A minibinder against a Bacillales phosphotyrosine protein phosphatase

The binder covered a surface built mostly of loops on the phosphotyrosine protein phosphatase I domain-containing protein from Bacillales. This surface combined exposed backbone with polar and hydrophobic side chains, and the binder was a helical chain of 64 residues. All structures and binding effects described here were computed estimates, and none was measured.

Target sequence: MKRILFVCTGNTCRSPMAEALLRELAQREGVALEVRSAGVSTVDGLPISSHAAETLRRRQIRHQASSRALTAEAVAWADLILTMTSGHKRHLLERYPQAVEKSHTLKEYVAREGEVLSDIEELERLYTDLHMKQALGEQLSEQERSRLLQLEAKIPSFDIGDPFGGTLAQYEMTADEIAEAIHMLLDKLR

Starting binder sequence: RRISEDRAFDFLDEFIDQHPDEPKDRDEFIDLGRRFLRERGVHLDEDDFRHFLEQMYGIYEAAR

This is the structural model for those sequences.
Amino acid sequence: MKRILFVCTGNTCRSPMAEALLRELAQREGVALEVRSAGVSTVDGLPISSHAAETLRRRQIRHQASSRALTAEAVAWADLILTMTSGHKRHLLERYPQAVEKSHTLKEYVAREGEVLSDIEELERLYTDLHMKQALGEQLSEQERSRLLQLEAKIPSFDIGDPFGGTLAQYEMTADEIAEAIHMLLDKLR
Amino acid sequence: RRISEDRAFDFLDEFIDQHPDEPKDRDEFIDLGRRFLRERGVHLDEDDFRHFLEQMYGIYEAAR
């Protein structure tokens, strides 16, 4: 049984919808998994966004009652960590560098094949090198920096849209984006 | 234009630093936080606005 952790900022807007959608859709398709979600900048026990809750209610999908802060226990529990954005992935790995091999942006993870996969892997290696070199007071070479910028321009955004502070319609659009990625995720997990 | 969730949390840190002892309850915290964000040009949907400020209050309470 695979253990999946979704990560966003507050665990009140995006990752609760991802958790609820994956749990429901996996159950409908008979895929055995456990799913949690957490936030990189929050505390436990805060209510889920009213718009996120209403979006899920309209789809008749149950959801977590309250937020969870990201912890070392949750990171260790997960077999796979799926962040809503690349920025969440960076924040996660700054605190938990040991999680690098099991952490991906959700849309990137489901799109990993062919030339896109090769470009993503090279970008990840350059970011790992950059993080390591910054800790040692060093820098990437000019050639490495140029290649990093080139890859960033070439690879499409794999970020789930941010509905924070928006209307119910914006939350619905984000939920559709998450659900599409989750269908692709379930195909990979079968 | 809506601010990102990440930038909103940066404003939370700034707000807490400027008001460590001032708000006496949830409603006062929400009123002060709302004014603080509006002074900085932050515009949120009203339901998410209140939800965000309640989340900030929970973090503020945990830090006291």

The covered surface comprised target residues Thr9 to Arg14, Ser41 to His51, and Asp162 to Tyr171. Each variant was compared with the template, the best design up to that point. All substitutions were in the binder.

The first variant combined F9Y and Q55V. Binder Phe9, in the first helix, had rested against target Thr9, Gly10 and Ser41, and Gln55, in the third, against target Leu46. The pair was expected to raise affinity, and the variant became the template. Tyr9 retained Thr9 and Ser41, and Val55 retained Leu46, while binder Leu44 and Asp45 gained contacts with target Phe164 and Thr167, respectively. Valine plausibly suited a leucine neighbor better than a polar amide did, although either substitution could have been responsible.

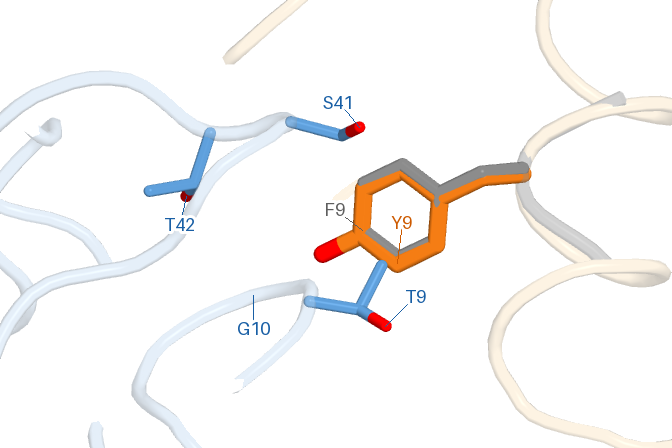
F9Y beside target Thr9, Gly10, Ser41 and Thr42, with the old side chain gray, the new one orange and target residues blue. These views use one predicted model apiece and draw its polar contacts as dashes; the discussion ignores those that don't recur across predictions.

E5R and V55F came next. Binder Glu5, in the first helix, had formed a salt bridge with target Arg14 and hydrogen bonds with Gly10 and Asp162, while Val55 touched target Leu46. When both substitutions were introduced, predicted binding was greatly weakened. No reliable bound arrangement emerged. Arginine would have replaced attraction to Arg14 with repulsion, though the bulk of Phe55 may also have interfered.

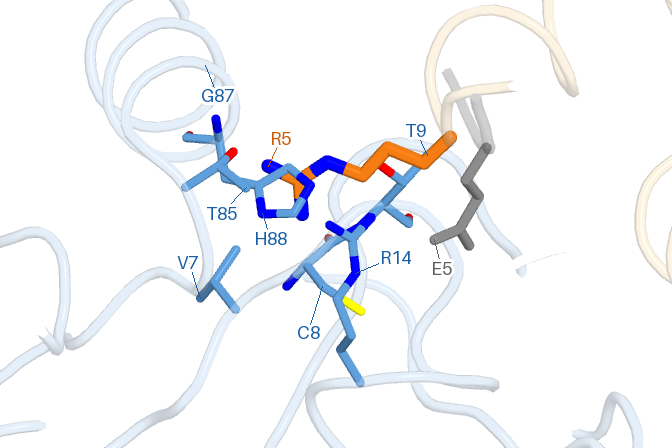
E5R, overlaid on the template's pose, near target Thr9, Arg14, Thr85 and His88.

D45N altered the loop before the third helix, where binder Asp45 had hydrogen-bonded to target His51 and paired backbone to backbone with Gly165. If this substitution were made, binding would probably be severely compromised. The variant could not be placed on the target with confidence. Since asparagine has nearly the shape of aspartate, the negative charge or its hydrogen-bond acceptors seemed to matter.

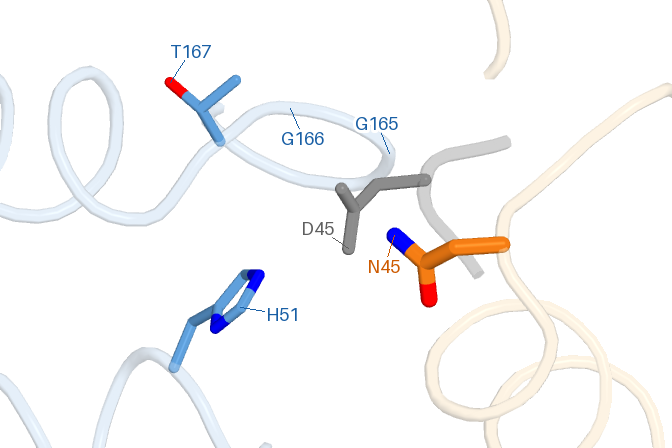
D45N beside target His51, Gly165, Gly166 and Thr167.

I3V shortened a residue near the binder's amino terminus that had only grazed target Phe164. It was expected to lower affinity. Valine grazed the same ring, so the contacts offered no clear explanation.

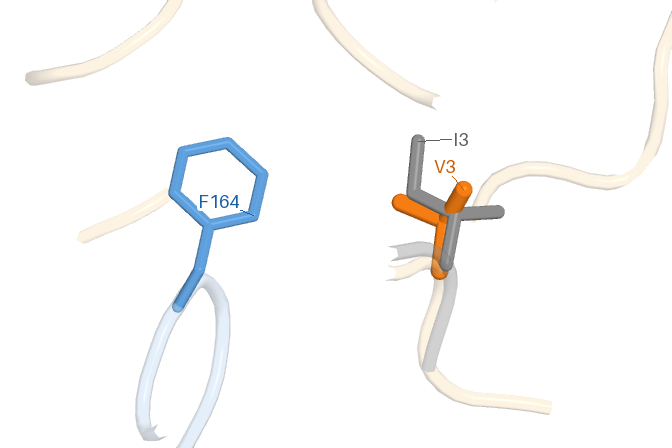
I3V beside target Phe164.

L44I changed the branching of a binder loop residue that lay against target Phe164 and Gly165. With it in the template, modelled binding was weakened. Ile44 kept Gly165 but lost Phe164, perhaps because branching close to the backbone directed its bulk away from the ring.

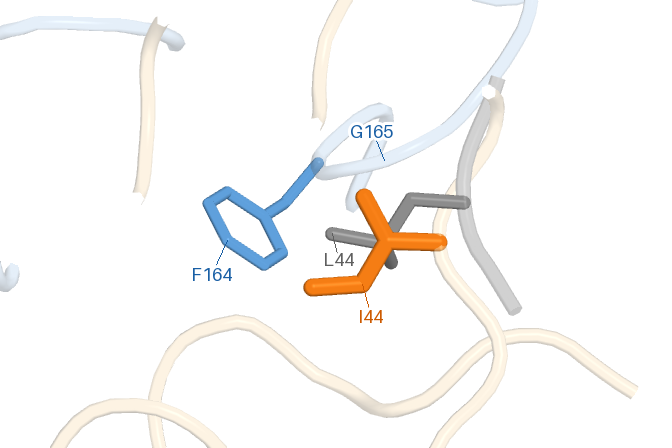
L44I beside target Phe164 and Gly165.

L44M replaced the same leucine, with its contacts to target Phe164 and Gly165, by an unbranched residue. If it were made, binding would probably be greatly improved, and this variant became the template. Met44 held both contacts, binder Ile3 settled against Phe164, and binder Tyr9 reached target Gly10. A longer, flexible side chain apparently fitted the ring better and let the rest of the binder seat more closely.

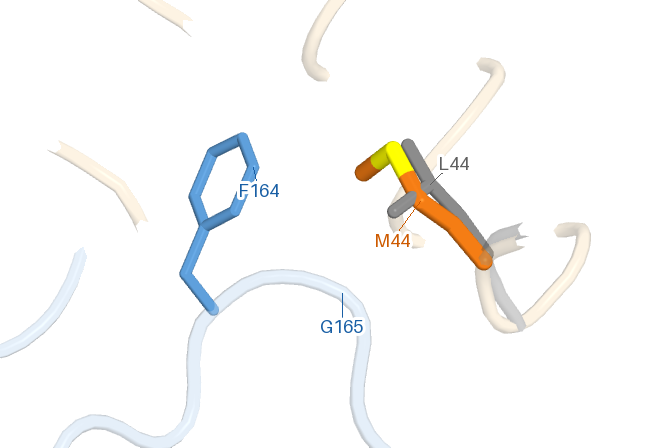
L44M beside target Phe164 and Gly165.

R2Q, I3K, A8I and D48S were introduced together. Binder Arg2 had hydrogen-bonded to the backbone of target Asp162 and Phe164, and Ile3 and Ala8 had touched Phe164. Asp48, in the third helix, had bonded to target Ser49, Gly165 and Tyr171. The set was expected to lower affinity sharply. Gln2 made no lasting contact, and Lys3 and Met44 no longer lay against Phe164, although Ile8 did. Ser48 bonded to target His51 and Gly166 instead. Loosening around Phe164 was a likely cause, but no single substitution could be blamed.

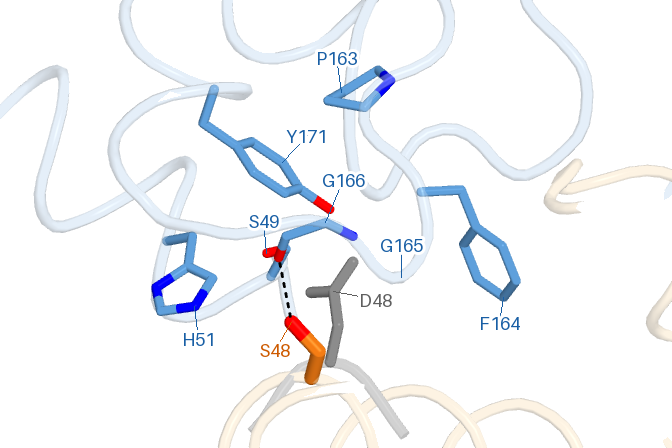
D48S beside target Ser49, His51, Gly165, Gly166 and Tyr171.

F52L removed an aromatic ring in the binder's third helix that had met target Phe164. When it was introduced, predicted binding was much weaker. No dependable complex was obtained. Leucine preserved hydrophobic character, which suggested that the size or flat face of the ring was needed.

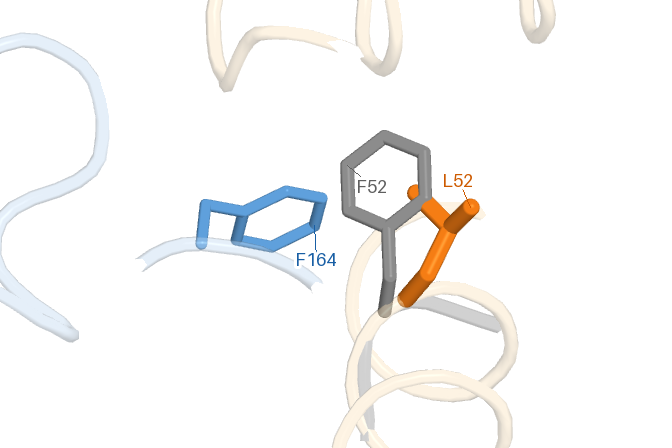
F52L beside target Phe164.

Another variant carried R2Y, S4V, Y9F and F52E. Binder Arg2 had bonded to the target backbone, Ser4 had brushed Asp162 and Phe164, Tyr9 had covered Thr9, Gly10 and Ser41, and Phe52 had met Phe164. With all four changed, binding would probably be badly compromised. The binder's position became uncertain. Replacing Phe52 with a charged group was a plausible cause, given the leucine result, but was not tested alone.

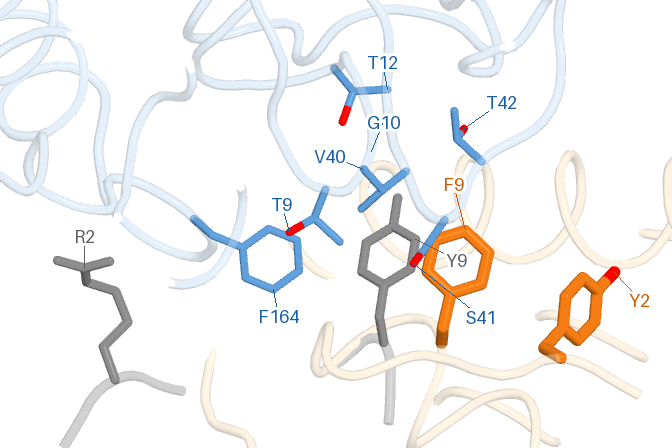
R2Y and Y9F, overlaid on the template's pose, with target Thr9, Gly10, Ser41 and Phe164.

D48S was then paired with I59H. Binder Asp48 had bonded to target Ser49, Gly165 and Tyr171, and Ile59, in the third helix, had touched Val43 and Leu46. The pair was expected to leave affinity about intact, and the template was retained. Ser48 bonded to the backbone of target Gly166, and His59 shifted to target Thr42. The new contacts may have offset those lost.

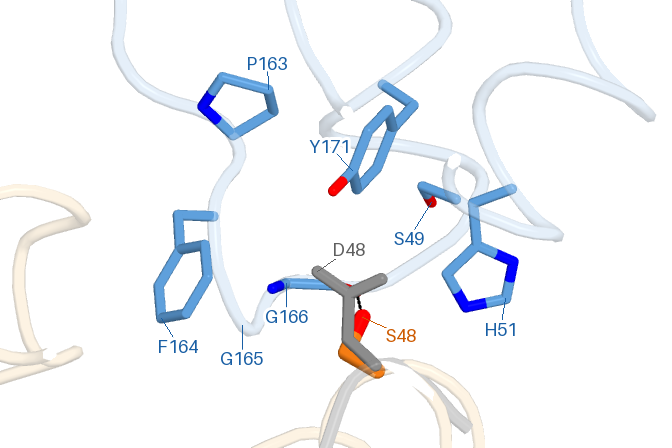
D48S with target Ser49, Gly165, Gly166 and Tyr171.

R2Y was examined alone, replacing the arginine that bonded to the backbone of target Asp162 and Phe164. When it was introduced, computed binding was weakened. Tyr2 kept contact with target Gly165 and Gly166 and added Gln170, but both hydrogen bonds disappeared. The ring apparently could not replace arginine as a donor to backbone carbonyls.

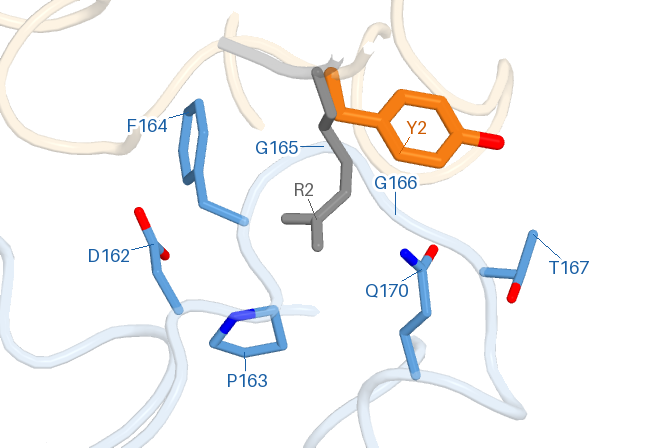
R2Y beside target Asp162, Phe164, Gly165, Gly166 and Gln170.

R2A, E5K, A8Y and Y9W altered the binder's amino-terminal region. Arg2 had bonded to the target backbone, Glu5 had paired with Arg14, Ala8 had touched Phe164, and Tyr9 had covered Thr9, Gly10 and Ser41. If these substitutions were made, binding would probably be severely compromised. No trustworthy placement was found. A positive charge again faced target Arg14, but lost hydrogen bonds and added bulk could equally have contributed.

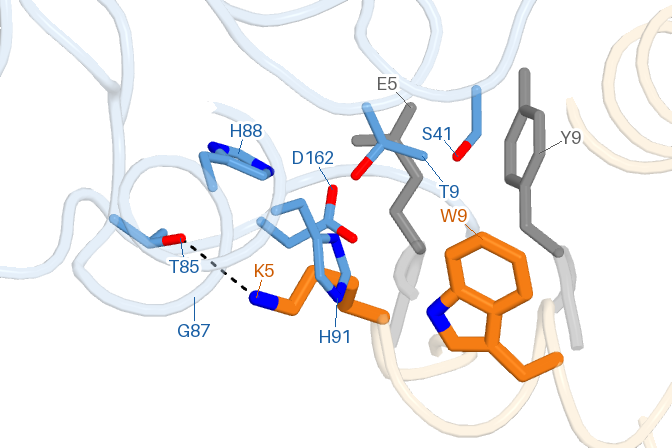
E5K and Y9W near target Thr9, Ser41, His88 and Asp162.

R35D and G58A involved more peripheral positions. Binder Arg35, in the second helix, had no stable target contact, and Gly58, in the third, had skimmed Val43 and Leu46. The pair was expected to lower affinity. Ala58 skimmed only Leu46, and binder Ala62 lost its contact with target Val43. The added methyl may have displaced the helix end, though the charge reversal could not be excluded.

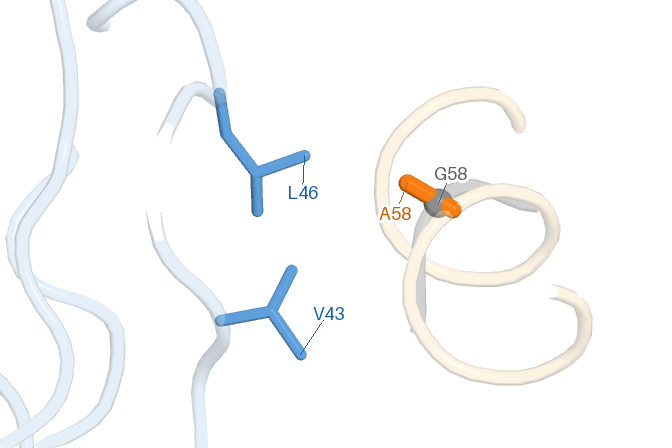
G58A beside target Val43 and Leu46.

D17R accompanied D48S in the next variant. Binder Asp17, in the first helix, had made no persistent target contact, whereas Asp48 had bonded to Ser49, Gly165 and Tyr171. When both were introduced, predicted binding was essentially unchanged, and the template stood. Arg17 stayed clear of the target, and Ser48 again bonded to the Gly166 backbone, suggesting that a small hydroxyl side chain could serve here.

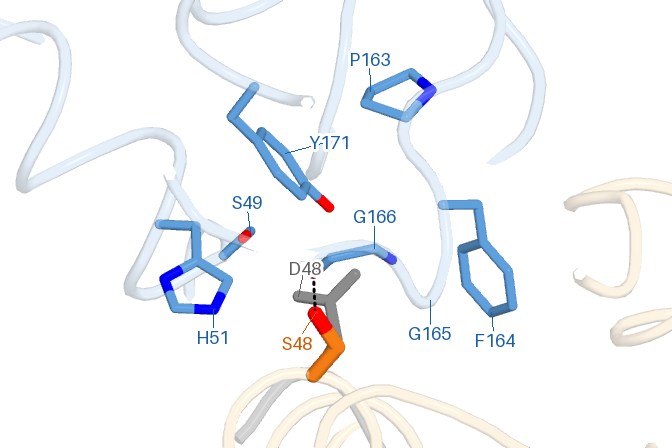
D48S near target Ser49, His51, Gly166 and Tyr171.

Y9Q, D45M, E54R and G58N were combined. Binder Tyr9 had covered target Thr9, Gly10 and Ser41, and Asp45 had bonded to His51 and Gly165. Glu54 had lightly touched target Pro47, and Gly58 had skimmed Val43 and Leu46. With this set, binding would probably be greatly compromised. The bound geometry was left unresolved. Losing the Asp45 carboxylate might have sufficed, as D45N suggested, though the other substitutions may have contributed.

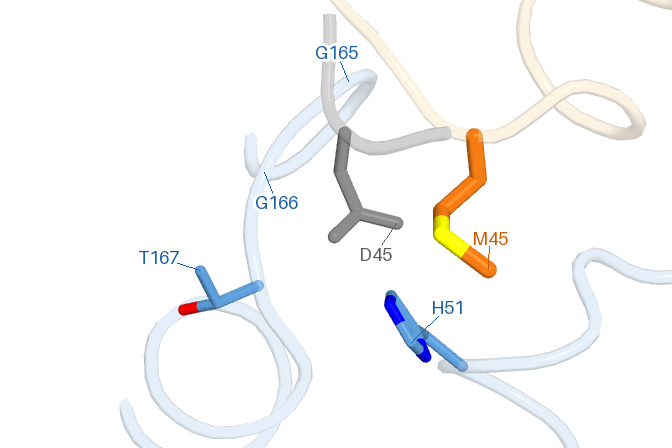
D45M beside target His51, Gly165, Gly166 and Thr167.

D6Q, I30K, D48S and F49L formed a further variant. Binder Asp6 had hydrogen-bonded to target Thr9, and Asp48 to Ser49, Gly165 and Tyr171, while Ile30 and Phe49 had no sustained target contact. The set was expected to raise affinity, and the variant became the template. Gln6 only brushed target Thr9 and His91, Ser48 bonded to the Gly166 backbone, and Lys30 and Leu49 stayed off the interface. These contacts did not explain the gain, which could not be assigned to any one substitution.

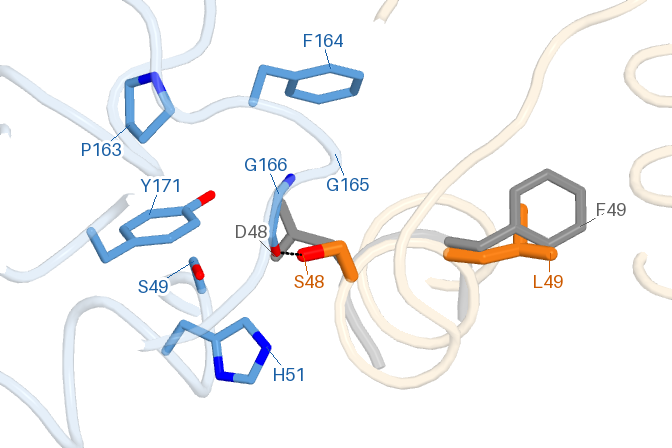
D48S and F49L with target Ser49, His51, Gly165, Gly166 and Tyr171.

That variant was the best overall. It carried D6Q, F9Y, I30K, L44M, D48S, F49L and Q55V, and was predicted to bind far better than the starting design, with a confidently modelled interface.

Final binder sequence: RRISEQRAYDFLDEFIDQHPDEPKDRDEFKDLGRRFLRERGVHMDEDSLRHFLEVMYGIYEAAR

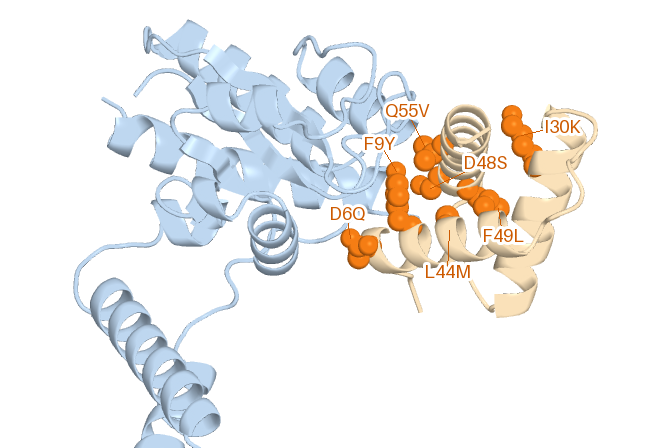
The final complex, with the target pale blue, the binder pale orange and side chains differing from the start as orange spheres.

The predictions favored enclosing target Phe164 with hydrophobic binder residues: an aromatic Phe52, a flexible Met44 and Ile3, with Ala8 alongside. They also favored Arg2 bonding to the backbone of that target loop and Asp45 facing target His51. Glu5 opposite target Arg14, Tyr9 over Thr9 and Ser41, and Val55 against Leu46 belonged to the preferred interface, though none was tested alone. Binder position 48 accepted aspartate or serine. The changes to avoid, by these predictions, were neutralizing Asp45, replacing Arg2, shrinking Phe52 or Ile3, branching position 44 near its backbone and, less certainly, placing a positive charge at position 5.